Changes at the interface of an antibody Fv designed against Corynebacterium Fic

The target is the cell filamentation protein Fic from Corynebacterium, possibly a single domain of it. The site is a helical surface that mixes hydrophobic side chains with acidic and basic ones. All structures and binding outcomes described here are computed predictions, not measurements.

Target sequence: MTPEQLLLVAREFCAQHKVTVTNFGALVAAASLSTAKMEGIAIHGNRVQAARAMRDLLVAYPALNAHNDAFATVCARVYMEIEDRLSLR

Starting design: VH: QVQLQQSGDDLVKPGASVKLSCKASGYTSILDNMDWIKQRPGQGLEWIGRIALLFLWLYYNEIFKGKATLTVDISSSTAYIQLSSLSSEDSAVYFCARYDIELYALDYWGQGTSVTVSS VL: DIQMTQSPASLSASVGETVTITCRTSGDISDFLAWYQQKQGKSPQLLVYNANSLADGVPSRFSGSGSVTQYTLKISSLQPEDFGNYYCQHNLNTPSTFGGGTKVEIK

The two are predicted to dock like this:
């Protein structure tokens, strides 16, 4: 998942839940984790483990002023859909 | 509350095409997806495909590629399925259902549209 | 593709009995498993999501359990309104697939 894709998710979630992004660094960190060469998370796990790691990061390091648990769940699912798309080859 | 209203039942001839609609109303979000499911008389549920609304990505069950075409009109909150080259095997009820991205499940279903292919 | 094997295909039980429906998967679906109830002539309704989470408004006599490749729907104290068809579905990846269904009939 690219930072641009994650920003799209954040924009739509914030519009829907009437919240704002207060920490763009958290978004960049989550996107980087999803594609990162952090071998203990992105390389060694399957996409479900990577998605859950992204969710856990966004819970621990909130990007929004509210609803971060729900946002983290949504981001993890969108990550899995992106990865599902890539695996259709 | 989300409601999915599907188009009326159709009686069609073999070889024709039909386009079914599914209009979402109430609280809707482009973060959620729309799925289509087929059920032949007395049979189980068969997943046709999914539109992921955020990126407008299409996912098809391989057996429905070439048979089904999924589209969406975001401005009217309406999803469509077009079924081509109809045969008796296509006679079924077709459901639309919202794939809730937080639940990972189909939490709202349309009432179903019955398509009958007769000779 | 992940195959869903649902058993039994049908069962008959008396009111007040406990019944169990099993869904086996051809691969690990990481609890991305849902259960649906479909009454004759109606649309399916969500009962359970994430393998063990009860959907809003679903009676507590329904419960889901299992993990990895084996999942179970349990109906405790079966009621007359519980007859119908039950389906499992995985949502790990595409294609999503349904189990073959279980018809529950009340004696």
């Amino acid at each position: 998942m690219t930072p641009e894709q994650l920003l799209l998710v954040a924009r739509e979630f914030c519009a829907q839940h009437k919240v704002t992004v207060t920490n763009f660094g958290a978004l960049v960190a989550a996107a980087s984790l999803s594609t990162a060469k952090m071998e203990g998370i992105a390389i060694h796990g399957n996409r479900v483990q990577a998605a859950r790691a992204m969710r856990d990061l966004l819970v621990a390091y909130p990007a929004l002023n509210a609803h971060n648990d729900a946002f983290a769940t949504v981001c993890a699912r969108v990550y899995m859909e992106i990865e599902d798309r890539l695996s259709l080859r | 509350q989300v409601q999915l209203q599907q188009s009326g039942d159709d009686l069609v001839k073999p070889g024709a095409s039909v386009k079914l609609s599914c209009k979402a109303s109430g609280y809707t979000s482009i973060l959620d997806n729309m799925d289509w499911i087929k059920q032949r008389p007395g049979q189980g549920l068969e997943w046709i495909g999914r539109i992921a609304l955020l990126f407008l990505w299409l996912y098809y069950n391989e057996i429905f590629k070439g048979k089904a075409t999924l589209t969406v009109d975001i401005s009217s909150s309406t999803a469509y399925i077009q079924l081509s080259s109809l045969s008796s095997e296509d006679s079924a009820v077709y459901f639309c259902a919202r794939y809730d991205i937080e639940l990972y499940a189909l939490d709202y279903w349309g009432q179903g549209t019955s398509v009958t292919v007769s000779s | 593709d992940i195959q869903m094997t649902q058993s039994p295909a049908s069962l008959s039980a008396s009111v007040g009995e406990t019944v169990t429906i099993t869904c086996r998967t051809s691969g690990d679906i990481s609890d991305f498993l849902a259960w649906y109830q479909q009454k004759q002539g109606k649309s399916p309704q969500l009962l359970v999501y994430n393998a063990n989470s009860l959907a809003d408004g679903v009676p507590s006599r329904f419960s889901g359990s299992g993990s990895v490749t084996q999942y179970t729907l349990k109906i405790s104290s079966l009621q007359p309104e519980d007859f119908g068809n039950y389906y499992c579905q995985h949502n790990l990846n595409t294609p999503s697939t349904f189990g073959g269904g279980t018809k529950v009939e009340i004696k």

Numbering is sequential along each chain and follows no antibody scheme. Binder residues are labelled heavy or light, and all others belong to the target. Each mutant is built on and compared with the reference, the best design so far.

Heavy I101L, in CDR-H3, is predicted to come out ahead of the starting design. Leucine rests against target Val74 and Arg77 just as isoleucine does. Elsewhere, heavy Asn33 loses its hydrogen bond to Glu81, light Thr94 its backbone bond to Asp84, and light Ser30 its contact with Val48. These contacts do not explain the gain. The mutant becomes the reference.

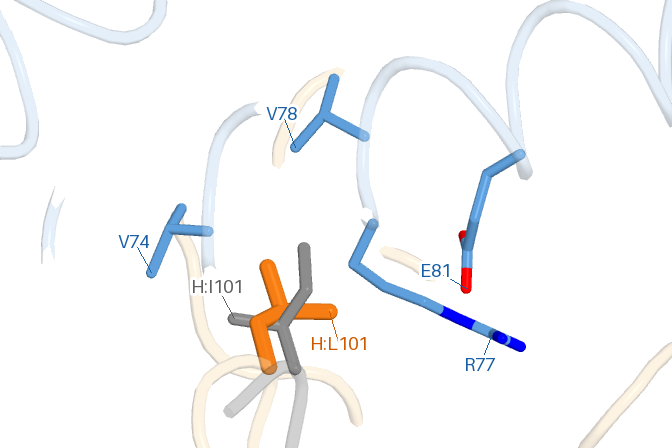
Heavy I101L beside target Val74, Arg77, Val78 and Glu81, with the old side chain gray, the new one orange and target residues blue. Dashes in these pictures mark polar contacts in a single prediction; the text counts only contacts that most of the models share.

With light N93T, predicted binding holds steady. This CDR-L3 asparagine only grazes target Arg47 and Asp84, and threonine grazes Arg47 alone. Light Leu92 loses its backbone hydrogen bond to Arg47 at no apparent cost, suggesting that this edge contributes little. The change is not kept.

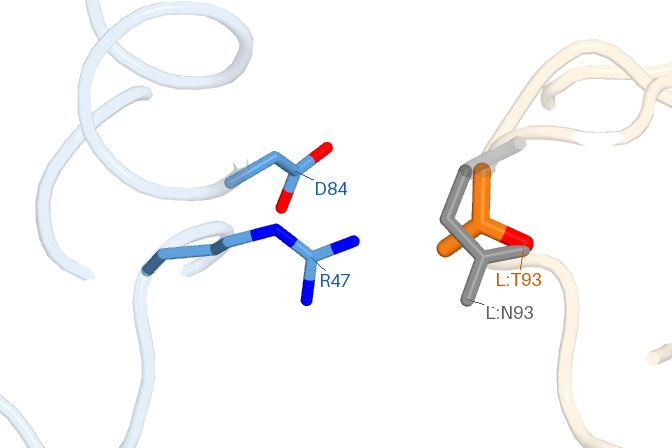
Light N93T beside target Arg47 and Asp84.

The binder with heavy Y27F is expected to match the reference. In CDR-H1, tyrosine lies against target Gln16 and hydrogen-bonds to its side chain and backbone. Phenylalanine lacks the hydroxyl and makes no lasting contact, so those bonds appear dispensable here. Tyrosine stays.

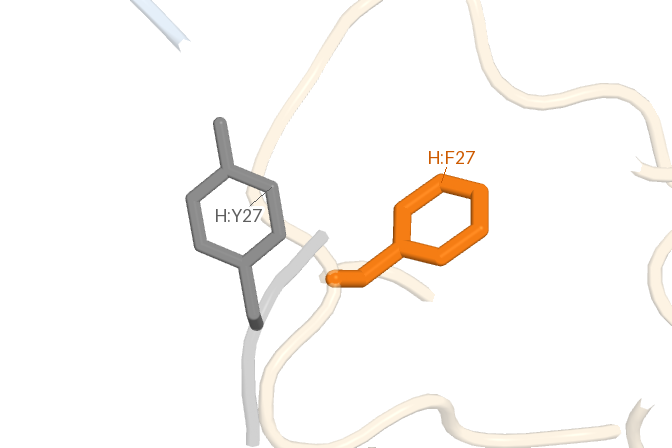
Heavy Y27F, with the old binder superimposed on the new pose and no target residue near enough to draw.

If heavy A52L is tested, it should come out ahead of the reference, according to the prediction. Both side chains only brush target Glu81 from CDR-H2. Light Thr94 gains backbone and side-chain hydrogen bonds to Asp84, while heavy Tyr27 and heavy Ser29 give up bonds to Gln16. The larger leucine may adjust how the Fv sits, although its own contacts do not show why it helps. It is carried forward.

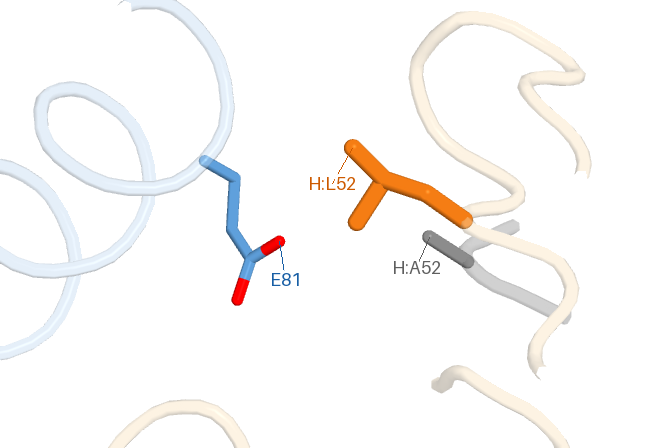
Heavy A52L beside target Glu81.

With light F32Y, modelled binding is about the same. The CDR-L1 phenylalanine covers target Val48 and Met80, whereas tyrosine keeps only Met80. New contacts from heavy Ser29 to Gln16 and light Thr94 to Leu88 may compensate. The reference stands.

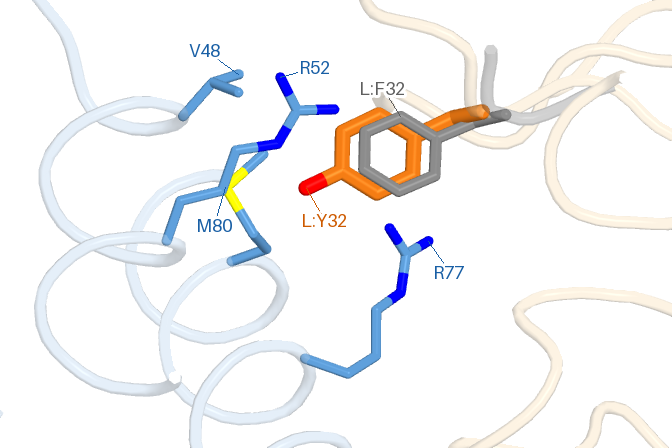
Light F32Y beside target Val48, Arg52, Arg77 and Met80.

The binder with heavy Y99R is predicted to outbind the reference. This CDR-H3 position trades a hydrogen bond to target Arg77 for a salt bridge with Glu81. Heavy Tyr104 leaves Thr73 and also bonds to Glu81, heavy Ser29 regains its bond to Gln16, and heavy Arg50 no longer sits close to the like-charged Arg77. Better charge pairing is the likely reason, and arginine joins the reference.

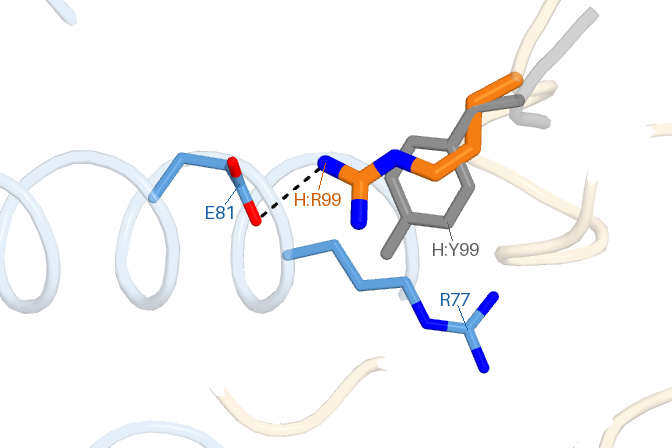
Heavy Y99R beside target Arg77 and Glu81.

If light L92D is tested, it is expected to fall behind the reference. Leucine skims target Arg47, Val48 and Met80, while aspartate forms a salt bridge and a backbone hydrogen bond with Arg47. Those bonds may not repay the cost of stripping water from a carboxylate beside hydrophobic residues. Leucine is retained.

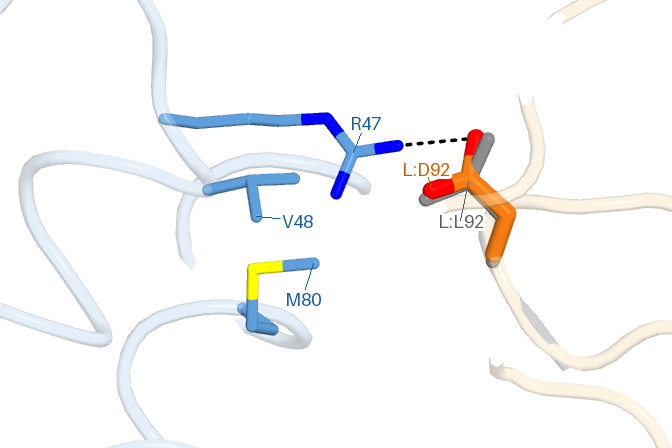
Light L92D beside target Arg47, Val48 and Met80.

With heavy Y59L, computed binding holds steady. The CDR-H2 tyrosine bonds to the backbone of target Glu81 and lies along Asp84 and Arg85. Leucine reaches only Arg85, and heavy Leu58 loses its backbone bond to that residue. The hydroxyl seems unnecessary, but the change is not adopted here.

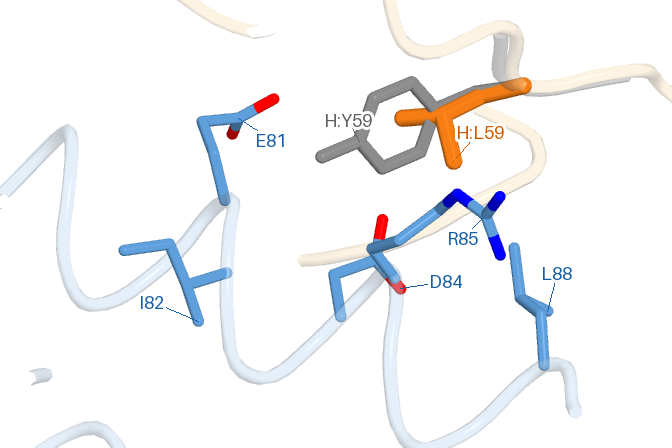
Heavy Y59L beside target Glu81, Ile82, Asp84, Arg85 and Leu88.

The binder with heavy L103M matches the reference in the prediction. Neither side chain engages the target consistently, which probably explains the tolerance at this CDR-H3 position. Leucine stays.

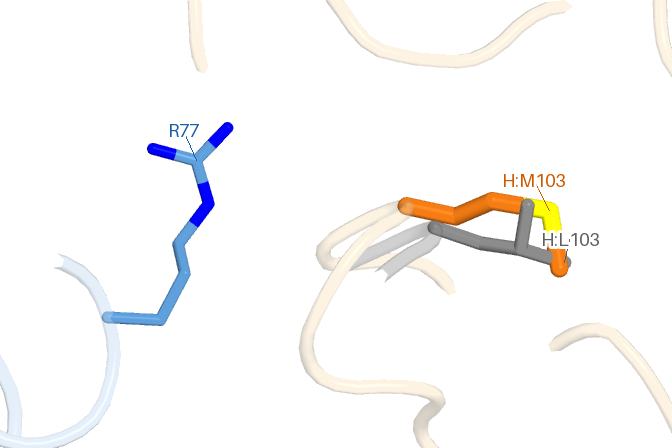
Heavy L103M beside target Arg77.

Light F32Y, now tested with heavy Arg99 present, is again predicted to come out level. The ring keeps target Met80 and exchanges Val48 for Arg77, so the added hydroxyl appears to fit without helping. The reference is unchanged.

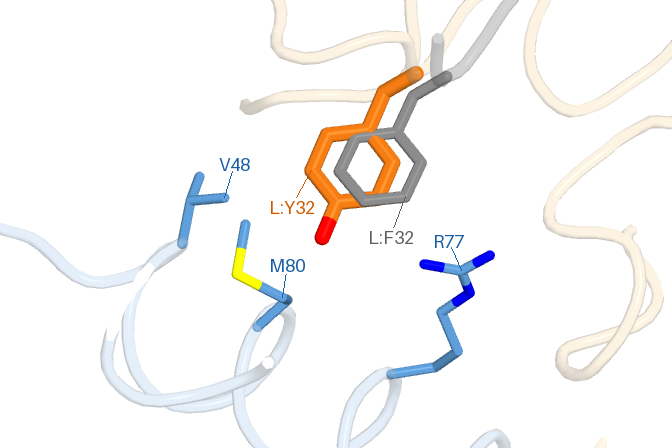
Light F32Y beside target Val48, Arg77 and Met80.

With heavy S29T, predicted binding stays about level. Serine hydrogen-bonds to target Gln16, whereas threonine simply leans on it, apparently an even trade. Serine remains.

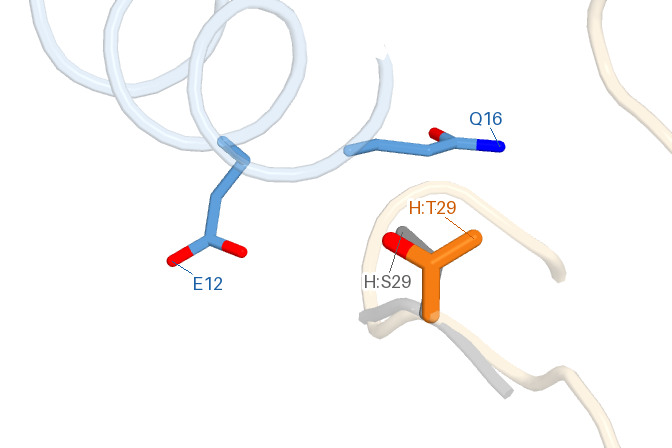
Heavy S29T beside target Glu12 and Gln16.

The binder with heavy L52I is expected to equal the reference. Isoleucine sits more snugly against target Glu81, and heavy Asn33 gains a hydrogen bond there. However, bonds from heavy Tyr104 to Glu81 and heavy Leu58 to Arg85 disappear, possibly cancelling the benefit. Leucine is kept.

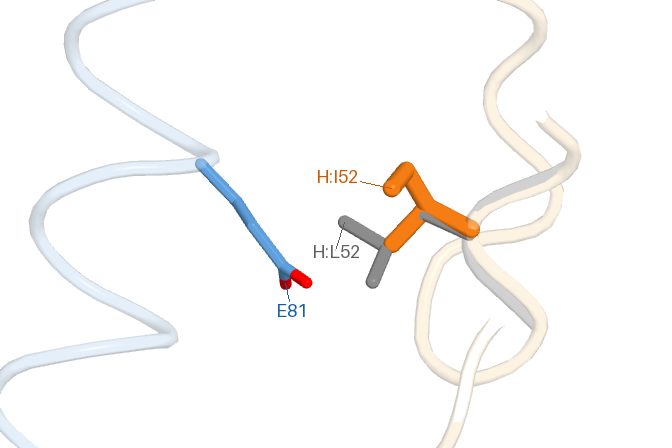
Heavy L52I beside target Glu81.

If heavy Y59L + heavy L101I + light F32Y is tested, it is predicted to come out ahead of the reference. Heavy Leu59 keeps target Arg85 but gives up Asp84 and the bond to the Glu81 backbone. Where heavy Leu101 engages only Arg77, the restored isoleucine loses a backbone hydrogen bond but spans Val74, Arg77 and Val78. Light Tyr32 retains both Val48 and Met80. Nearby, heavy Asn33 bonds to Glu81, and heavy Tyr104 moves its hydrogen bond from Glu81 to the Arg77 backbone.

No single change can take the credit. Heavy Y59L and light F32Y are each neutral alone, and leucine is favored at heavy position 101 in the starting background, so the effects probably depend on context. All three changes are carried forward.

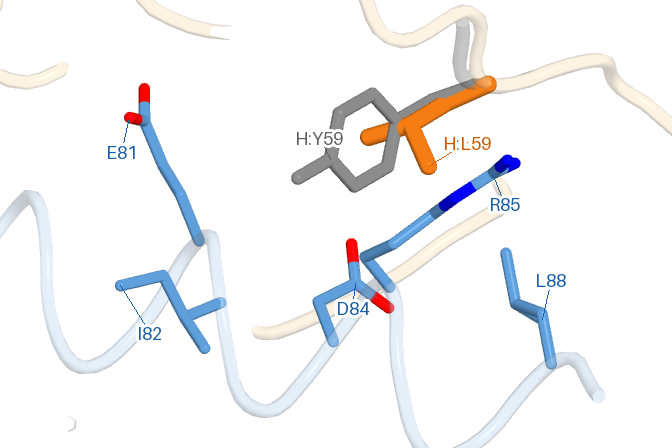
Heavy Y59L in the combined mutant, beside target Glu81, Ile82, Asp84, Arg85 and Leu88.

With heavy S29T on this new reference, modelled binding holds steady. Threonine again replaces the hydrogen bond to target Gln16 with a simple contact. Heavy Tyr27 also loses a bond to Gln16 and light Tyr32 leaves Val48, without evident penalty. The change is dropped.

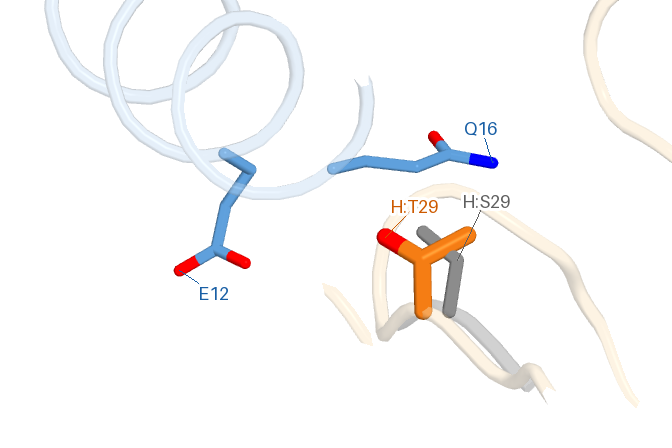
Heavy S29T beside target Glu12 and Gln16.

The binder with heavy S29H is predicted to match the reference. Histidine preserves the hydrogen bond to target Gln16 and also rests against that residue. There seems to be room for a ring but no reward for it, and serine stays.

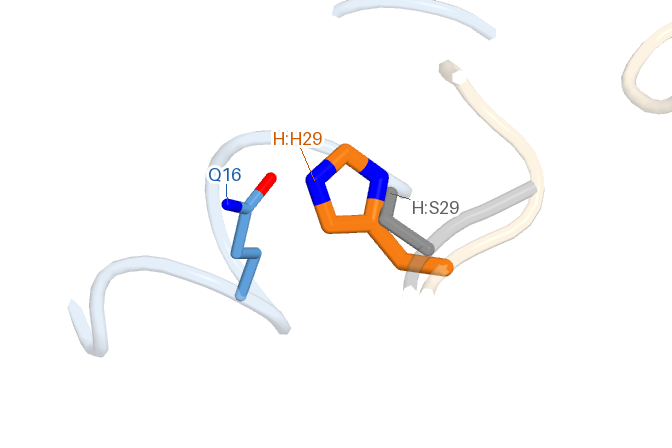
Heavy S29H beside target Gln16.

If heavy S29K + heavy L31K + heavy L59I is tested, it is expected to come out far behind the reference. Heavy Leu31 nestles among target Val9, Glu12 and Phe13, whereas lysine there finds no stable partner. Heavy Lys29 loses the Gln16 bond and scarcely reaches Glu12, and heavy Ile59 only grazes Arg85 and Leu88. Heavy Tyr27 and heavy Asn33 also lose bonds to Gln16 and Glu81, respectively. Placing a charge against the largely hydrophobic patch is a plausible cause, but none of these changes is tested alone. All are discarded.

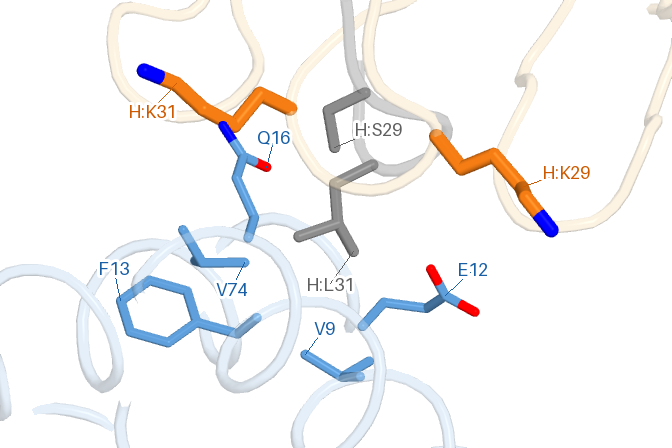
Heavy L31K + heavy S29K beside target Val9, Glu12, Phe13, Gln16 and Val74.

With heavy L58V, predicted binding is essentially unchanged. Both residues make only glancing contact with target Arg85, so shortening the side chain probably removes little. The reference stands.

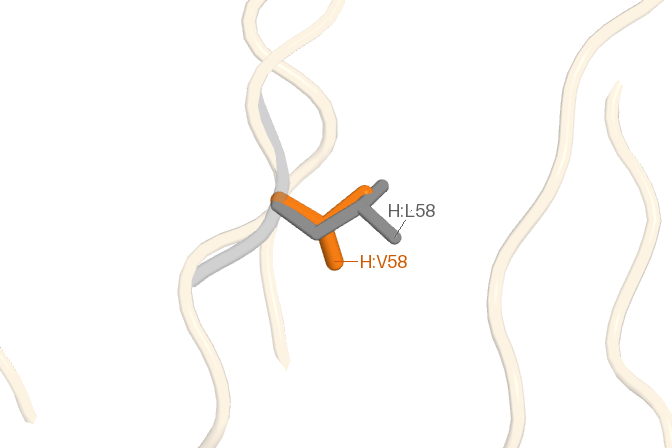
Heavy L58V, with no target residue near enough to draw.

The best design overall is heavy A52L + heavy Y59L + heavy Y99R + light F32Y, with heavy position 101 back at its original isoleucine. It is predicted to bind far better than the starting design, and its interface is modelled with confidence.

Final design: VH: QVQLQQSGDDLVKPGASVKLSCKASGYTSILDNMDWIKQRPGQGLEWIGRILLLFLWLLYNEIFKGKATLTVDISSSTAYIQLSSLSSEDSAVYFCARRDIELYALDYWGQGTSVTVSS VL: DIQMTQSPASLSASVGETVTITCRTSGDISDYLAWYQQKQGKSPQLLVYNANSLADGVPSRFSGSGSVTQYTLKISSLQPEDFGNYYCQHNLNTPSTFGGGTKVEIK

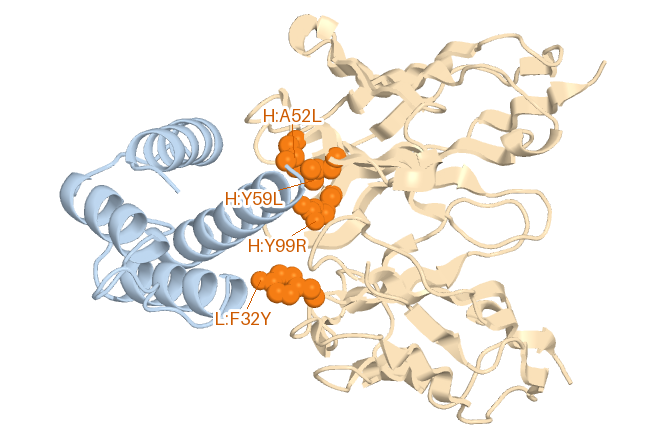
The whole final complex, with the target pale blue, the binder pale orange and side chains that differ from the start as orange spheres.

Against this target, the predictions favor a binder centred on Glu81 and Arg77. Glu81 takes a positive partner, heavy Arg99, and a hydrogen bond from heavy Asn33, with leucine or isoleucine alongside at heavy position 52. Arg77 hydrogen-bonds with heavy Glu102, heavy Tyr104 and light Asn50, and Asp84 with light Thr94.

Around this polar centre, the favored design uses hydrophobic and aromatic side chains: heavy Leu31 against Val9 and Phe13, heavy Phe55 against Leu8, Val78 and Ile82, and heavy Trp57 against Ile82 and Arg85, although the last two are never varied. Heavy Ile101 over Val74 and Val78, heavy Leu59 on Arg85, and light Tyr32 on Val48 and Met80 are favored as a set. Conservative changes at heavy positions 27, 29, 58 and 103 and light position 93 offer little. The predictions disfavor aspartate at light position 92, despite its salt bridge, and the combination of lysines at heavy positions 29 and 31 with heavy Ile59.